The binder, a nanobody, covers a surface of its target formed by the N-terminal loop, the helix that follows it, an exposed strand and a stretch near the C-terminus. The target is a metal-sulfur cluster biosynthetic enzyme from Leptospira, possibly just one domain of it.

Target sequence: MDLFNPKERQIYEELKHVIEPKIKMSVIDLGLVYNIKVEKYSAKIEITLPSLASPFGEYLQEEIRNRILLISGIKIVQTQVVWFPRWNFDLMAGENSKNKLGIYY

Starting nanobody: QVQLVESGGGLVQAGGSLRLSCAASRRGERVFAIAWFRQAPGKEREFVAKINLLDDGTTYGDSVKGRFTISRDNAEYLVYLQMDSLKPEDTAVYYCAALVTLYPSTDPKDFDYWGQGTQVTVSS

Co-folded model of the target and the binder:
Amino acid sequence: MDLFNPKERQIYEELKHVIEPKIKMSVIDLGLVYNIKVEKYSAKIEITLPSLASPFGEYLQEEIRNRILLISGIKIVQTQVVWFPRWNFDLMAGENSKNKLGIYY
Amino acid sequence: QVQLVESGGGLVQAGGSLRLSCAASRRGERVFAIAWFRQAPGKEREFVAKINLLDDGTTYGDSVKGRFTISRDNAEYLVYLQMDSLKPEDTAVYYCAALVTLYPSTDPKDFDYWGQGTQVTVSS
């Protein structure tokens, strides 16, 4: 039984390289990626931002689209910023991200 | 639609070990994580362990860290909870649950699908 699409795993690995510019950690490590869905040639990526005031939403969406469009078999990439559930650093960022922020912020 | 079936519960002496299994099946849903929760009589459900199915990353509740191990088989059909050094305080109904989004959560309210539970009883 297959619990996920292999393209979704490949997208997840690519997103580890998309860096949130202020915090300088990946969107995966920060827990900012809320969903990945692939149907045929189309990928939909839902992300959130650390705050409503973040200026990097368009940058992150463009970086995601550019990287995911390079994946063989993907022709359409849709990105969306979502705000629910509210992002919470203590619950959603990985332990490495928490330790690094505690040292440098 | 996600169906989850737990097995492997039973009676065990303190200090013993037990292995729980969660058999997961889906139709039309993406499952990104499987977690174990437990509920002792008169208490609220407590997070036990979670495995991220995309990168095999694991998270443990503080009360079980170092004693319990969550894993999955190579075919990704089953998720296991190996419970070592069991204590009477571990007595509970154990539930597996599925998360269909990538945001990390240990709150039961965020899990969309649940099994029926399996009883674990640890005697003194």
């Amino acid at each position: 039984m297959d619990l996920f699409n292999p393209k979704e795993r490949q997208i997840y690995e690519e997103l580890k390289h998309v860096i949130e510019p202020k915090i300088k950690m990946s969107v995966i490590d920060l827990g900012l990626v809320y969903n990945i869905k692939v149907e045929k040639y189309s990928a939909k990526i839902e992300i959130t931002l650390p705050s409503l005031a973040s200026p990097f939403g368009e940058y992150l969406q463009e970086e995601i689209r550019n990287r995911i469009l390079l994946i063989s078999g993907i022709k359409i990439v849709q990105t969306q910023v979502v705000w629910f559930p509210r992002w919470n650093f203590d619950l959603m960022a990985g332990e490495n991200s928490k330790n690094k922020l505690g040292i440098y912020y | 639609q996600v169906q989850l079936v737990e097995s492997g519960g039973g009676l065990v002496q303190a200090g013993g070990s037990l292995r729980l299994s969660c058999a997961a099946s889906r139709r039309g849903e993406r499952v990104f994580a499987i977690a174990w929760f437990r509920q002792a009589p008169g208490k609220e459900r407590e997070f036990v362990a979670k495995i991220n199915l995309l990168d095999d990353g694991t998270t443990y509740g503080d009360s079980v860290k170092g004693r319990f191990t969550i894993s999955r088989d190579n075919a990704e059909y089953l998720v296991y909870l190996q419970m070592d050094s069991l204590k009477p305080e571990d007595t509970a109904v154990y539930y597996c649950a599925a998360l269909v989004t990538l945001y990390p959560s240990t709150d039961p309210k965020d899990f969309d699908y649940w099994g029926q539970g399996t009883q674990v009883t640890v005697s003194s």

Every structure here is computed, as is every verdict on whether binding rises, falls or holds. Numbering runs sequentially along each chain, without an antibody scheme. Edits are always in the binder, and each mutant is made from the running best and compared with it.

Problem. Binder R30, in CDR1, forms a salt bridge with target E8 and hydrogen-bonds to the backbone of target V38. Binder Y103, in CDR3, rests against target Y34, P85 and M92. How would R30→G with Y103→D change engagement with the target?

Solution. It is predicted to weaken engagement greatly, leaving no reliable pose. Glycine cannot form the salt bridge, and aspartate brings charge to a largely nonpolar patch. Either could be responsible.

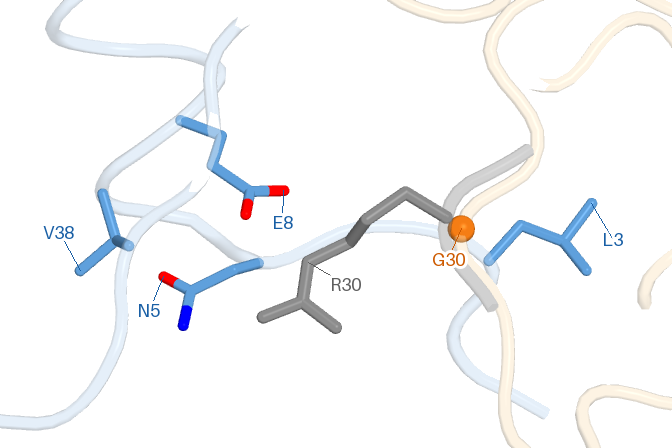
R30→G near target E8 and V38, with the old side chain gray, the new residue orange and target residues blue. The close-ups each come from a single predicted structure, whose polar contacts are dashed; the text counts only contacts that most of the models share.

Problem. Binder F32, in CDR1, only grazes target E8, N35 and I36. Is the effect of F32→N on affinity positive, negative or null?

Solution. The prediction is strongly negative, with no dependable placement of the binder. Such light contacts hardly explain this, but the ring may support the binder's own loops in a way a small polar group cannot.

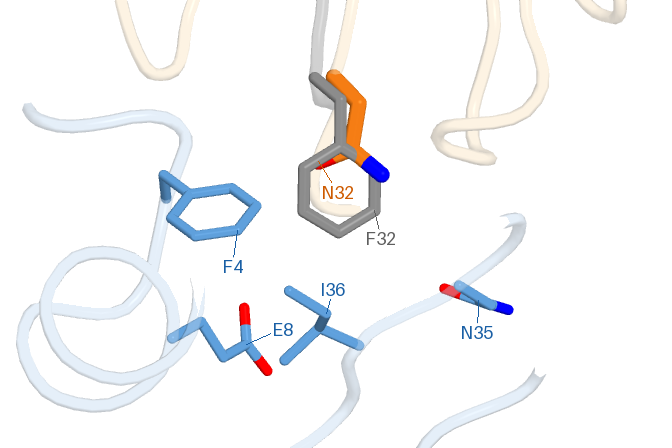
F32→N beside target F4, E8, N35 and I36.

Problem. Binder R26, in CDR1, lies against target L3 and hydrogen-bonds to the backbone of target D2 and L3. What binding outcome is expected from R26→Y?

Solution. Binding is likely comparable to the running best. The tyrosine still meets target L3 but drops the hydrogen bonds, while binder F32 picks up target F4. The arginine's bonds appear dispensable.

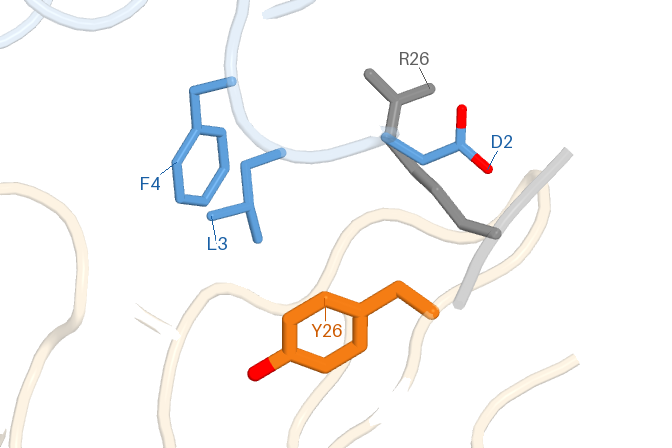
R26→Y beside target D2, L3 and F4.

Problem. Binder R26 holds the backbone of target D2 and L3, while binder D56, in CDR2, has no lasting target contact. How would R26→W with D56→E change engagement?

Solution. Modelled engagement is about unchanged. The tryptophan merely brushes target M1, and the glutamate finds no partner. Binder V31 loses its backbone bond to target L3, while binder R30 and F32 settle on target F4. The grip on the target's N-terminus seems adaptable.

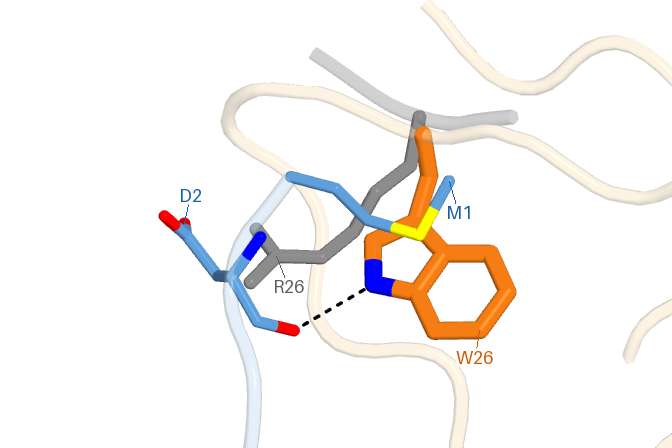
R26→W near target M1 and D2.

Problem. Binder P104, in CDR3, sits against target M92, and binder D56 has no steady partner. Is the effect of D56→E with P104→V positive, negative or null?

Solution. The predicted effect is negative. The valine touches both L91 and M92 of the target and the glutamate stays free, so their contacts do not explain the decline. Proline's stiffening of the loop may matter, although this pair does not isolate it.

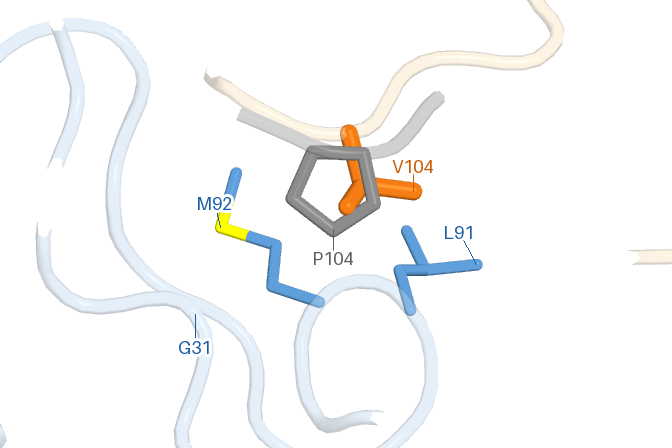
P104→V near target G31, L91 and M92.

Problem. Binder Y103 covers target Y34, P85 and M92, while binder D56 remains unengaged. What is expected of D56→Y with Y103→E?

Solution. Binding is likely severely impaired, and no convincing pose emerges. Again an acid replaces the ring at binder position 103. A charge probably suits that patch poorly, but the new tyrosine at 56 could also contribute.

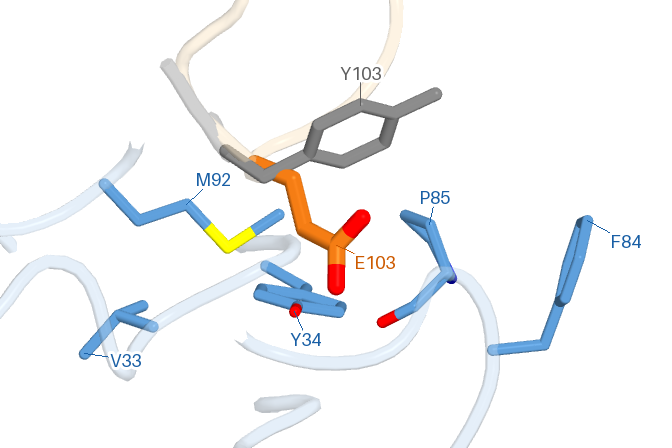
Y103→E near target Y34, P85 and M92.

Problem. In CDR2, binder L53 touches target L3 and F4, and its backbone hydrogen-bonds to target R9. Binder D55 lies against target Y12 and hydrogen-bonds to it. How would L53→F with D55→L change engagement?

Solution. Predicted engagement stays about the same, though the pose shifts. The phenylalanine keeps target F4 and R9 but leaves L3, and the leucine meets target Y12 without a hydrogen bond. Nonpolar contact may serve that ring about as well as the polar bond.

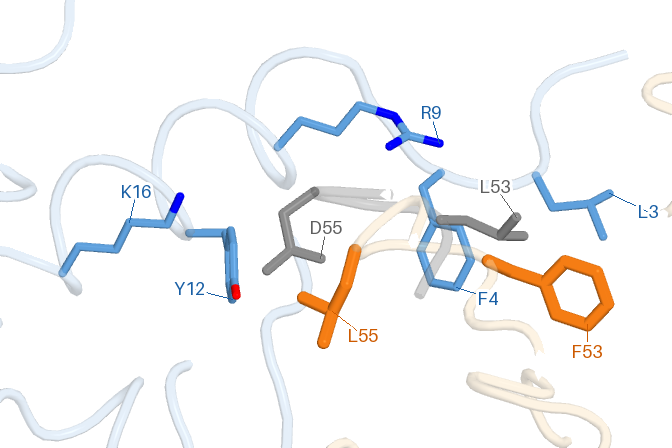
L53→F and D55→L near target L3, F4, R9 and Y12.

Problem. Binder L102, in CDR3, nestles among target Y12, V33, Y34, N35 and I36, and pairs backbone to backbone with target Y34. Is the effect of L102→I positive, negative or null?

Solution. It is computed to be negative. Isoleucine keeps most of the packing but loses target N35 and the backbone hydrogen bond. Branching next to the main chain probably hinders a close approach to the target's strand, so shape seems to matter even at equal size.

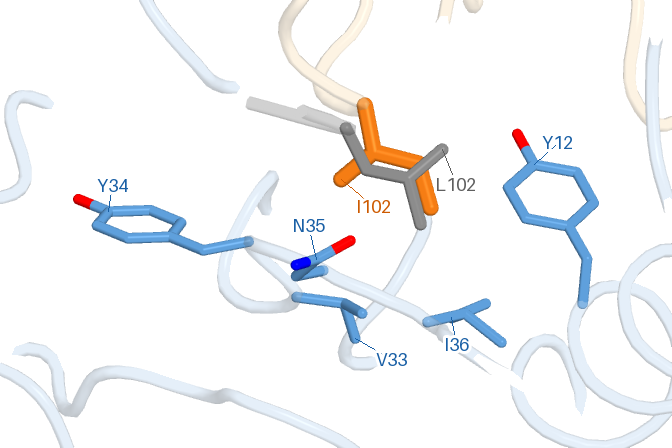
L102→I among target Y12, V33, Y34, N35 and I36.

Problem. Binder L54, in CDR2, contacts target F4, R9 and Y12, with a backbone hydrogen bond to R9. Binder D55 hydrogen-bonds to target Y12. What is expected of L54→M with D55→V?

Solution. Binding is likely much improved, and this mutant becomes the running best. The pose shifts: methionine keeps target F4 and Y12, gives up R9 and reaches E8 and I36, while valine rests on Y12. Binder R30 gains hydrogen bonds to target N35 and the I36 backbone. A flexible side chain between helix and strand, beside a compact nonpolar one, plausibly fits better, but the credit belongs to the pair.

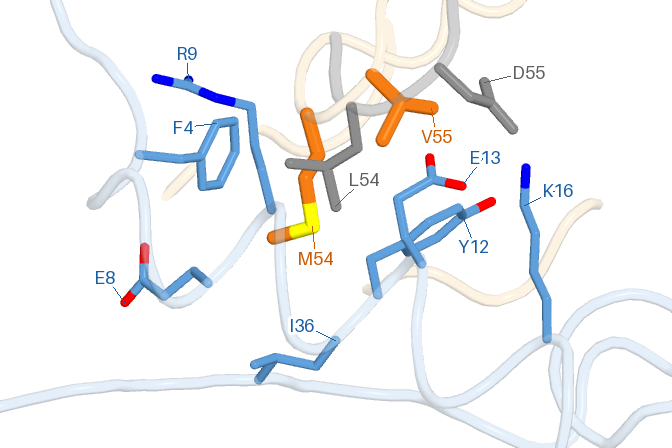
L54→M and D55→V near target F4, E8, R9, Y12 and I36.

Problem. Binder L53 now touches target L3. Binder Y103 lies against target Y34, P85, W87 and L91 and hydrogen-bonds to the backbone of target N88. How would L53→T with Y103→Q change engagement?

Solution. It is predicted to weaken engagement sharply, with no trustworthy pose. Both edits trade nonpolar surface for smaller, more polar groups, which probably cover these patches poorly. Their shares cannot be separated.

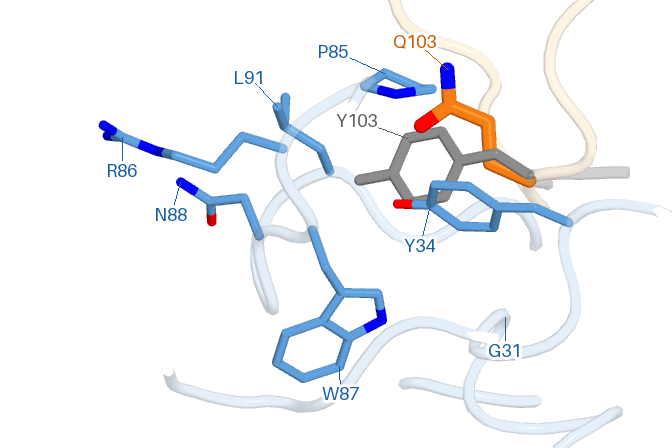
Y103→Q near target Y34, P85, W87, N88 and L91.

Problem. Binder N52, in CDR2, hydrogen-bonds to target Y12. Is the effect of N52→L positive, negative or null?

Solution. The modelled effect is strongly negative, and the binder finds no clear position. Leucine is similar in size, but its side chain cannot hydrogen-bond, which suggests that target Y12 needs a polar partner here.

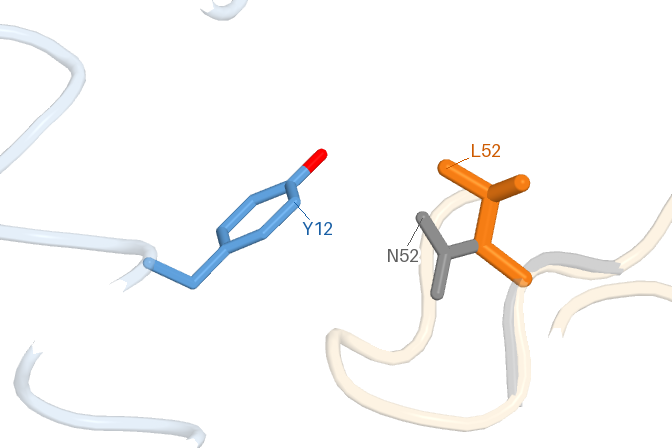
N52→L beside target Y12.

Problem. Binder M54 contacts target F4, E8, Y12 and I36, and binder T106, in CDR3, skims target L91. What is expected of M54→F with T106→S?

Solution. Binding is likely comparable, so the running best stays. The phenylalanine exchanges target I36 for R9, including a backbone hydrogen bond, and the serine has no steady contact. Binder L102 also loses target Y12. Gains and losses may cancel.

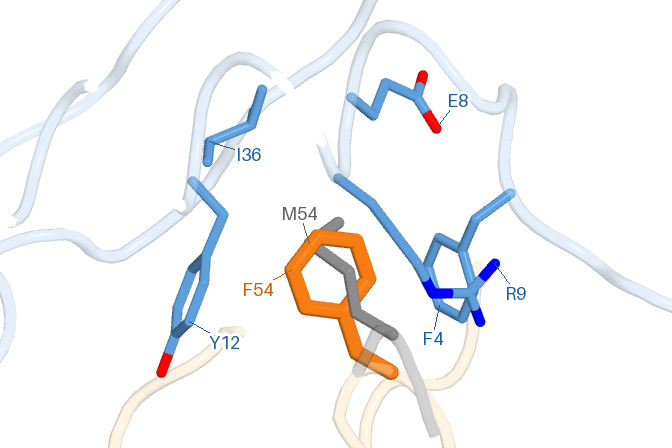
M54→F among target F4, E8, R9, Y12 and I36.

Problem. Binder F32 now presses against target F4 and N35. How would F32→D change engagement?

Solution. It is predicted to weaken engagement drastically, leaving no credible pose. Aspartate and asparagine fare alike here, so the loss of the large nonpolar ring is a likelier cause than charge alone.

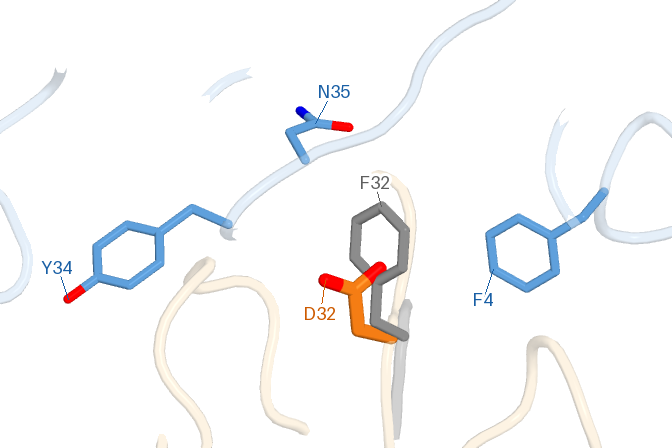
F32→D near target F4, Y34 and N35.

Problem. Binder L102 fits between target Y12 and the strand around target Y34, while binder Y103 contacts target Y34 and bonds to the target's N88 backbone. Is the effect of L102→F with Y103→F positive, negative or null?

Solution. The prediction is strongly negative, without a settled pose. A ring may be too bulky at 102, and phenylalanine at 103 lacks tyrosine's hydroxyl. Since isoleucine already fares worse at 102, crowding is plausible but unproven.

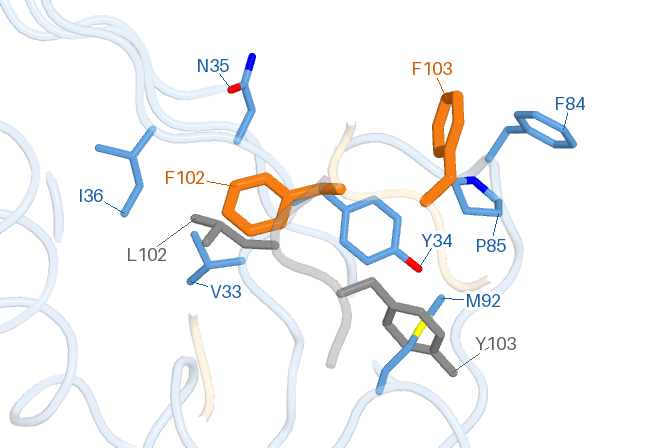
L102→F and Y103→F near target Y34, I36, P85 and M92.

Problem. Binder L53 touches target L3, and binder T106 is in faint contact with target L91. What is expected of L53→F with T106→Q?

Solution. Binding is likely impaired. The phenylalanine moves to target F4 and bonds to target R9 through its backbone, the glutamine finds no partner, and binder M54 loses target I36. L53→F was earlier part of a neutral pair, so the cause may be the changed surroundings or the glutamine.

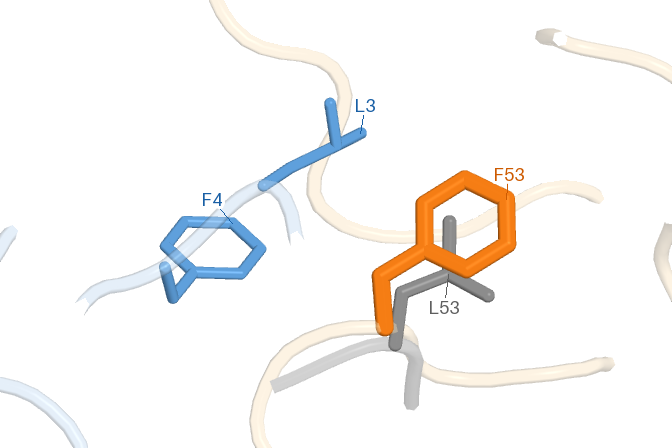
L53→F beside target L3 and F4.

Problem. Binder L102 packs along the target strand and pairs with the backbone of target Y34, and binder P104 now sits on target G31. How would L102→V with P104→Y change engagement?

Solution. Predicted engagement weakens greatly, and no pose is convincing. Valine is shorter than leucine and branches early, like isoleucine, while tyrosine replaces a compact, rigid proline with a bulky ring. Either could unseat CDR3.

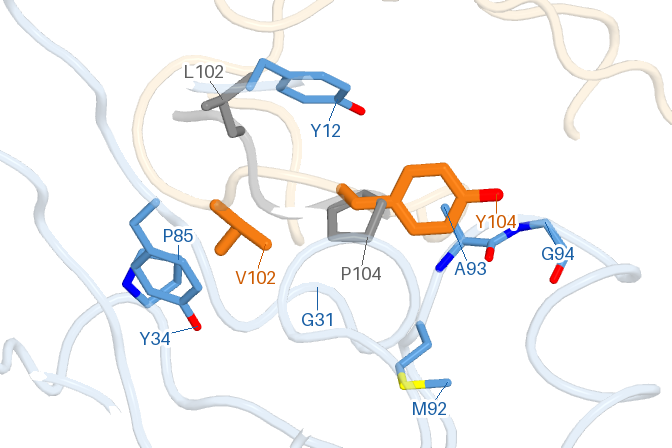
L102→V and P104→Y near target Y12, G31, Y34 and M92.

Problem. Binder D110, in CDR3, only just reaches target L91. Is the effect of D110→L positive, negative or null?

Solution. The predicted effect is positive, and the edit joins the running best. Leucine packs against target L91 and M92, probably suiting these greasy side chains better than a charge does. Binder P104 gains target D29 and G94, and binder S105 bonds to the target's L91 backbone, though binder Y103 lets go of target P85.

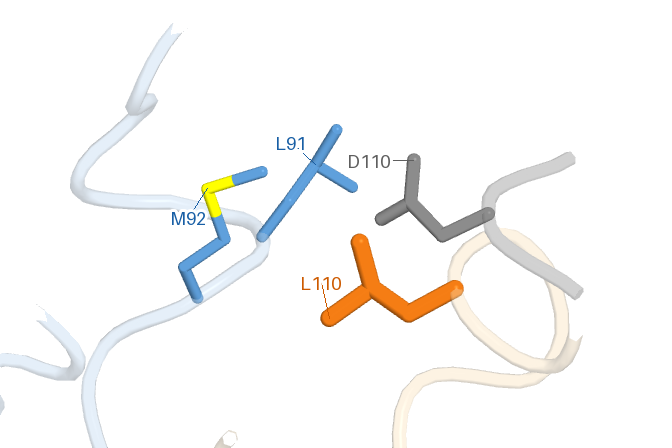
D110→L beside target L91 and M92.

Problem. Binder N52 still hydrogen-bonds to target Y12. What is expected of N52→R?

Solution. Binding is likely impaired. Arginine keeps a hydrogen bond to target Y12, which may be why it costs less than leucine did, but binder M54 loses target I36. The long, charged side chain may disturb how CDR2 sits.

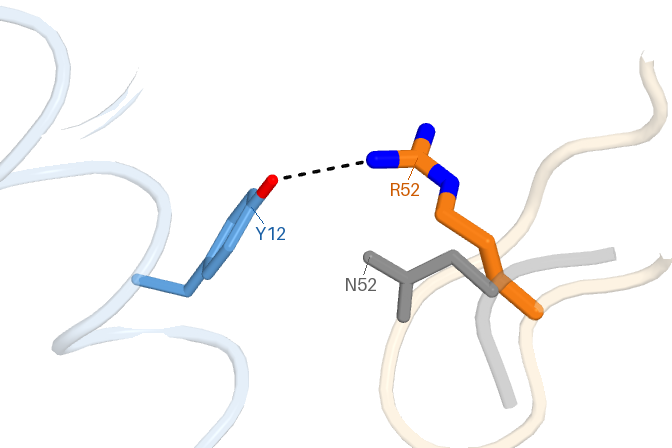
N52→R beside target Y12.

Problem. Binder G57, in CDR2, has no lasting target contact, and binder T101, in CDR3, leans on target Y34. How would G57→S with T101→G change engagement?

Solution. It is predicted to strengthen engagement, and both edits are kept. The serine stays clear of the target and the glycine only grazes target Y34, so contacts do not explain the gain. Either edit might help its loop take a favorable shape.

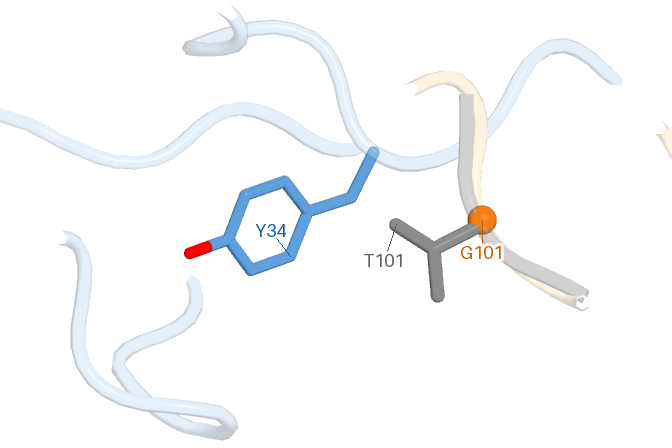
T101→G beside target Y34.

The overall best design carries L54→M, D55→V, G57→S, T101→G and D110→L. Its modelled interface is confident, and its predicted binding is far better than that of the starting design.

Final nanobody: QVQLVESGGGLVQAGGSLRLSCAASRRGERVFAIAWFRQAPGKEREFVAKINLMVDSTTYGDSVKGRFTISRDNAEYLVYLQMDSLKPEDTAVYYCAALVGLYPSTDPKLFDYWGQGTQVTVSS

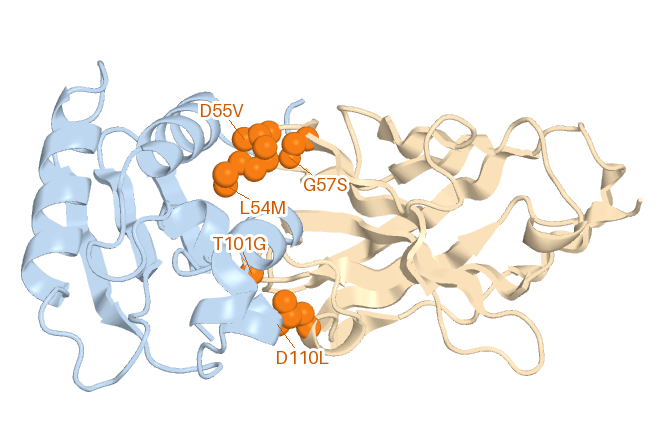
The final complex, with the target pale blue, the binder pale orange and the side chains that differ from the start as orange spheres.

The predictions favor a binder that fills the space between the target's helix and strand with well-shaped nonpolar side chains. Leucine at binder position 102 is central, packing against target Y12 and V33 through I36 while its backbone pairs with target Y34. Methionine at binder 54 with valine at 55 covers target F4, R9 and Y12, and phenylalanine at 54 appears tolerated. Binder 32 favors its aromatic ring against target F4 and N35, and binder 52 a short polar side chain that hydrogen-bonds to target Y12.

On the target's L91 and M92, the predictions favor leucine over aspartate at binder 110. They also favor keeping binder Y103 against target Y34 and M92, P104 near target G31, L53 on target F4, and R30 in its salt bridge with target E8, although these positions were changed only in pairs. Binder 26 appears forgiving, while serine at 57 and glycine at 101 are supported only together.

The predictions argue against small polar residues at binder 32, leucine or arginine at 52, and early branching at 102. Less certainly, they also disfavor a ring at 102 and acidic or amide side chains at 103.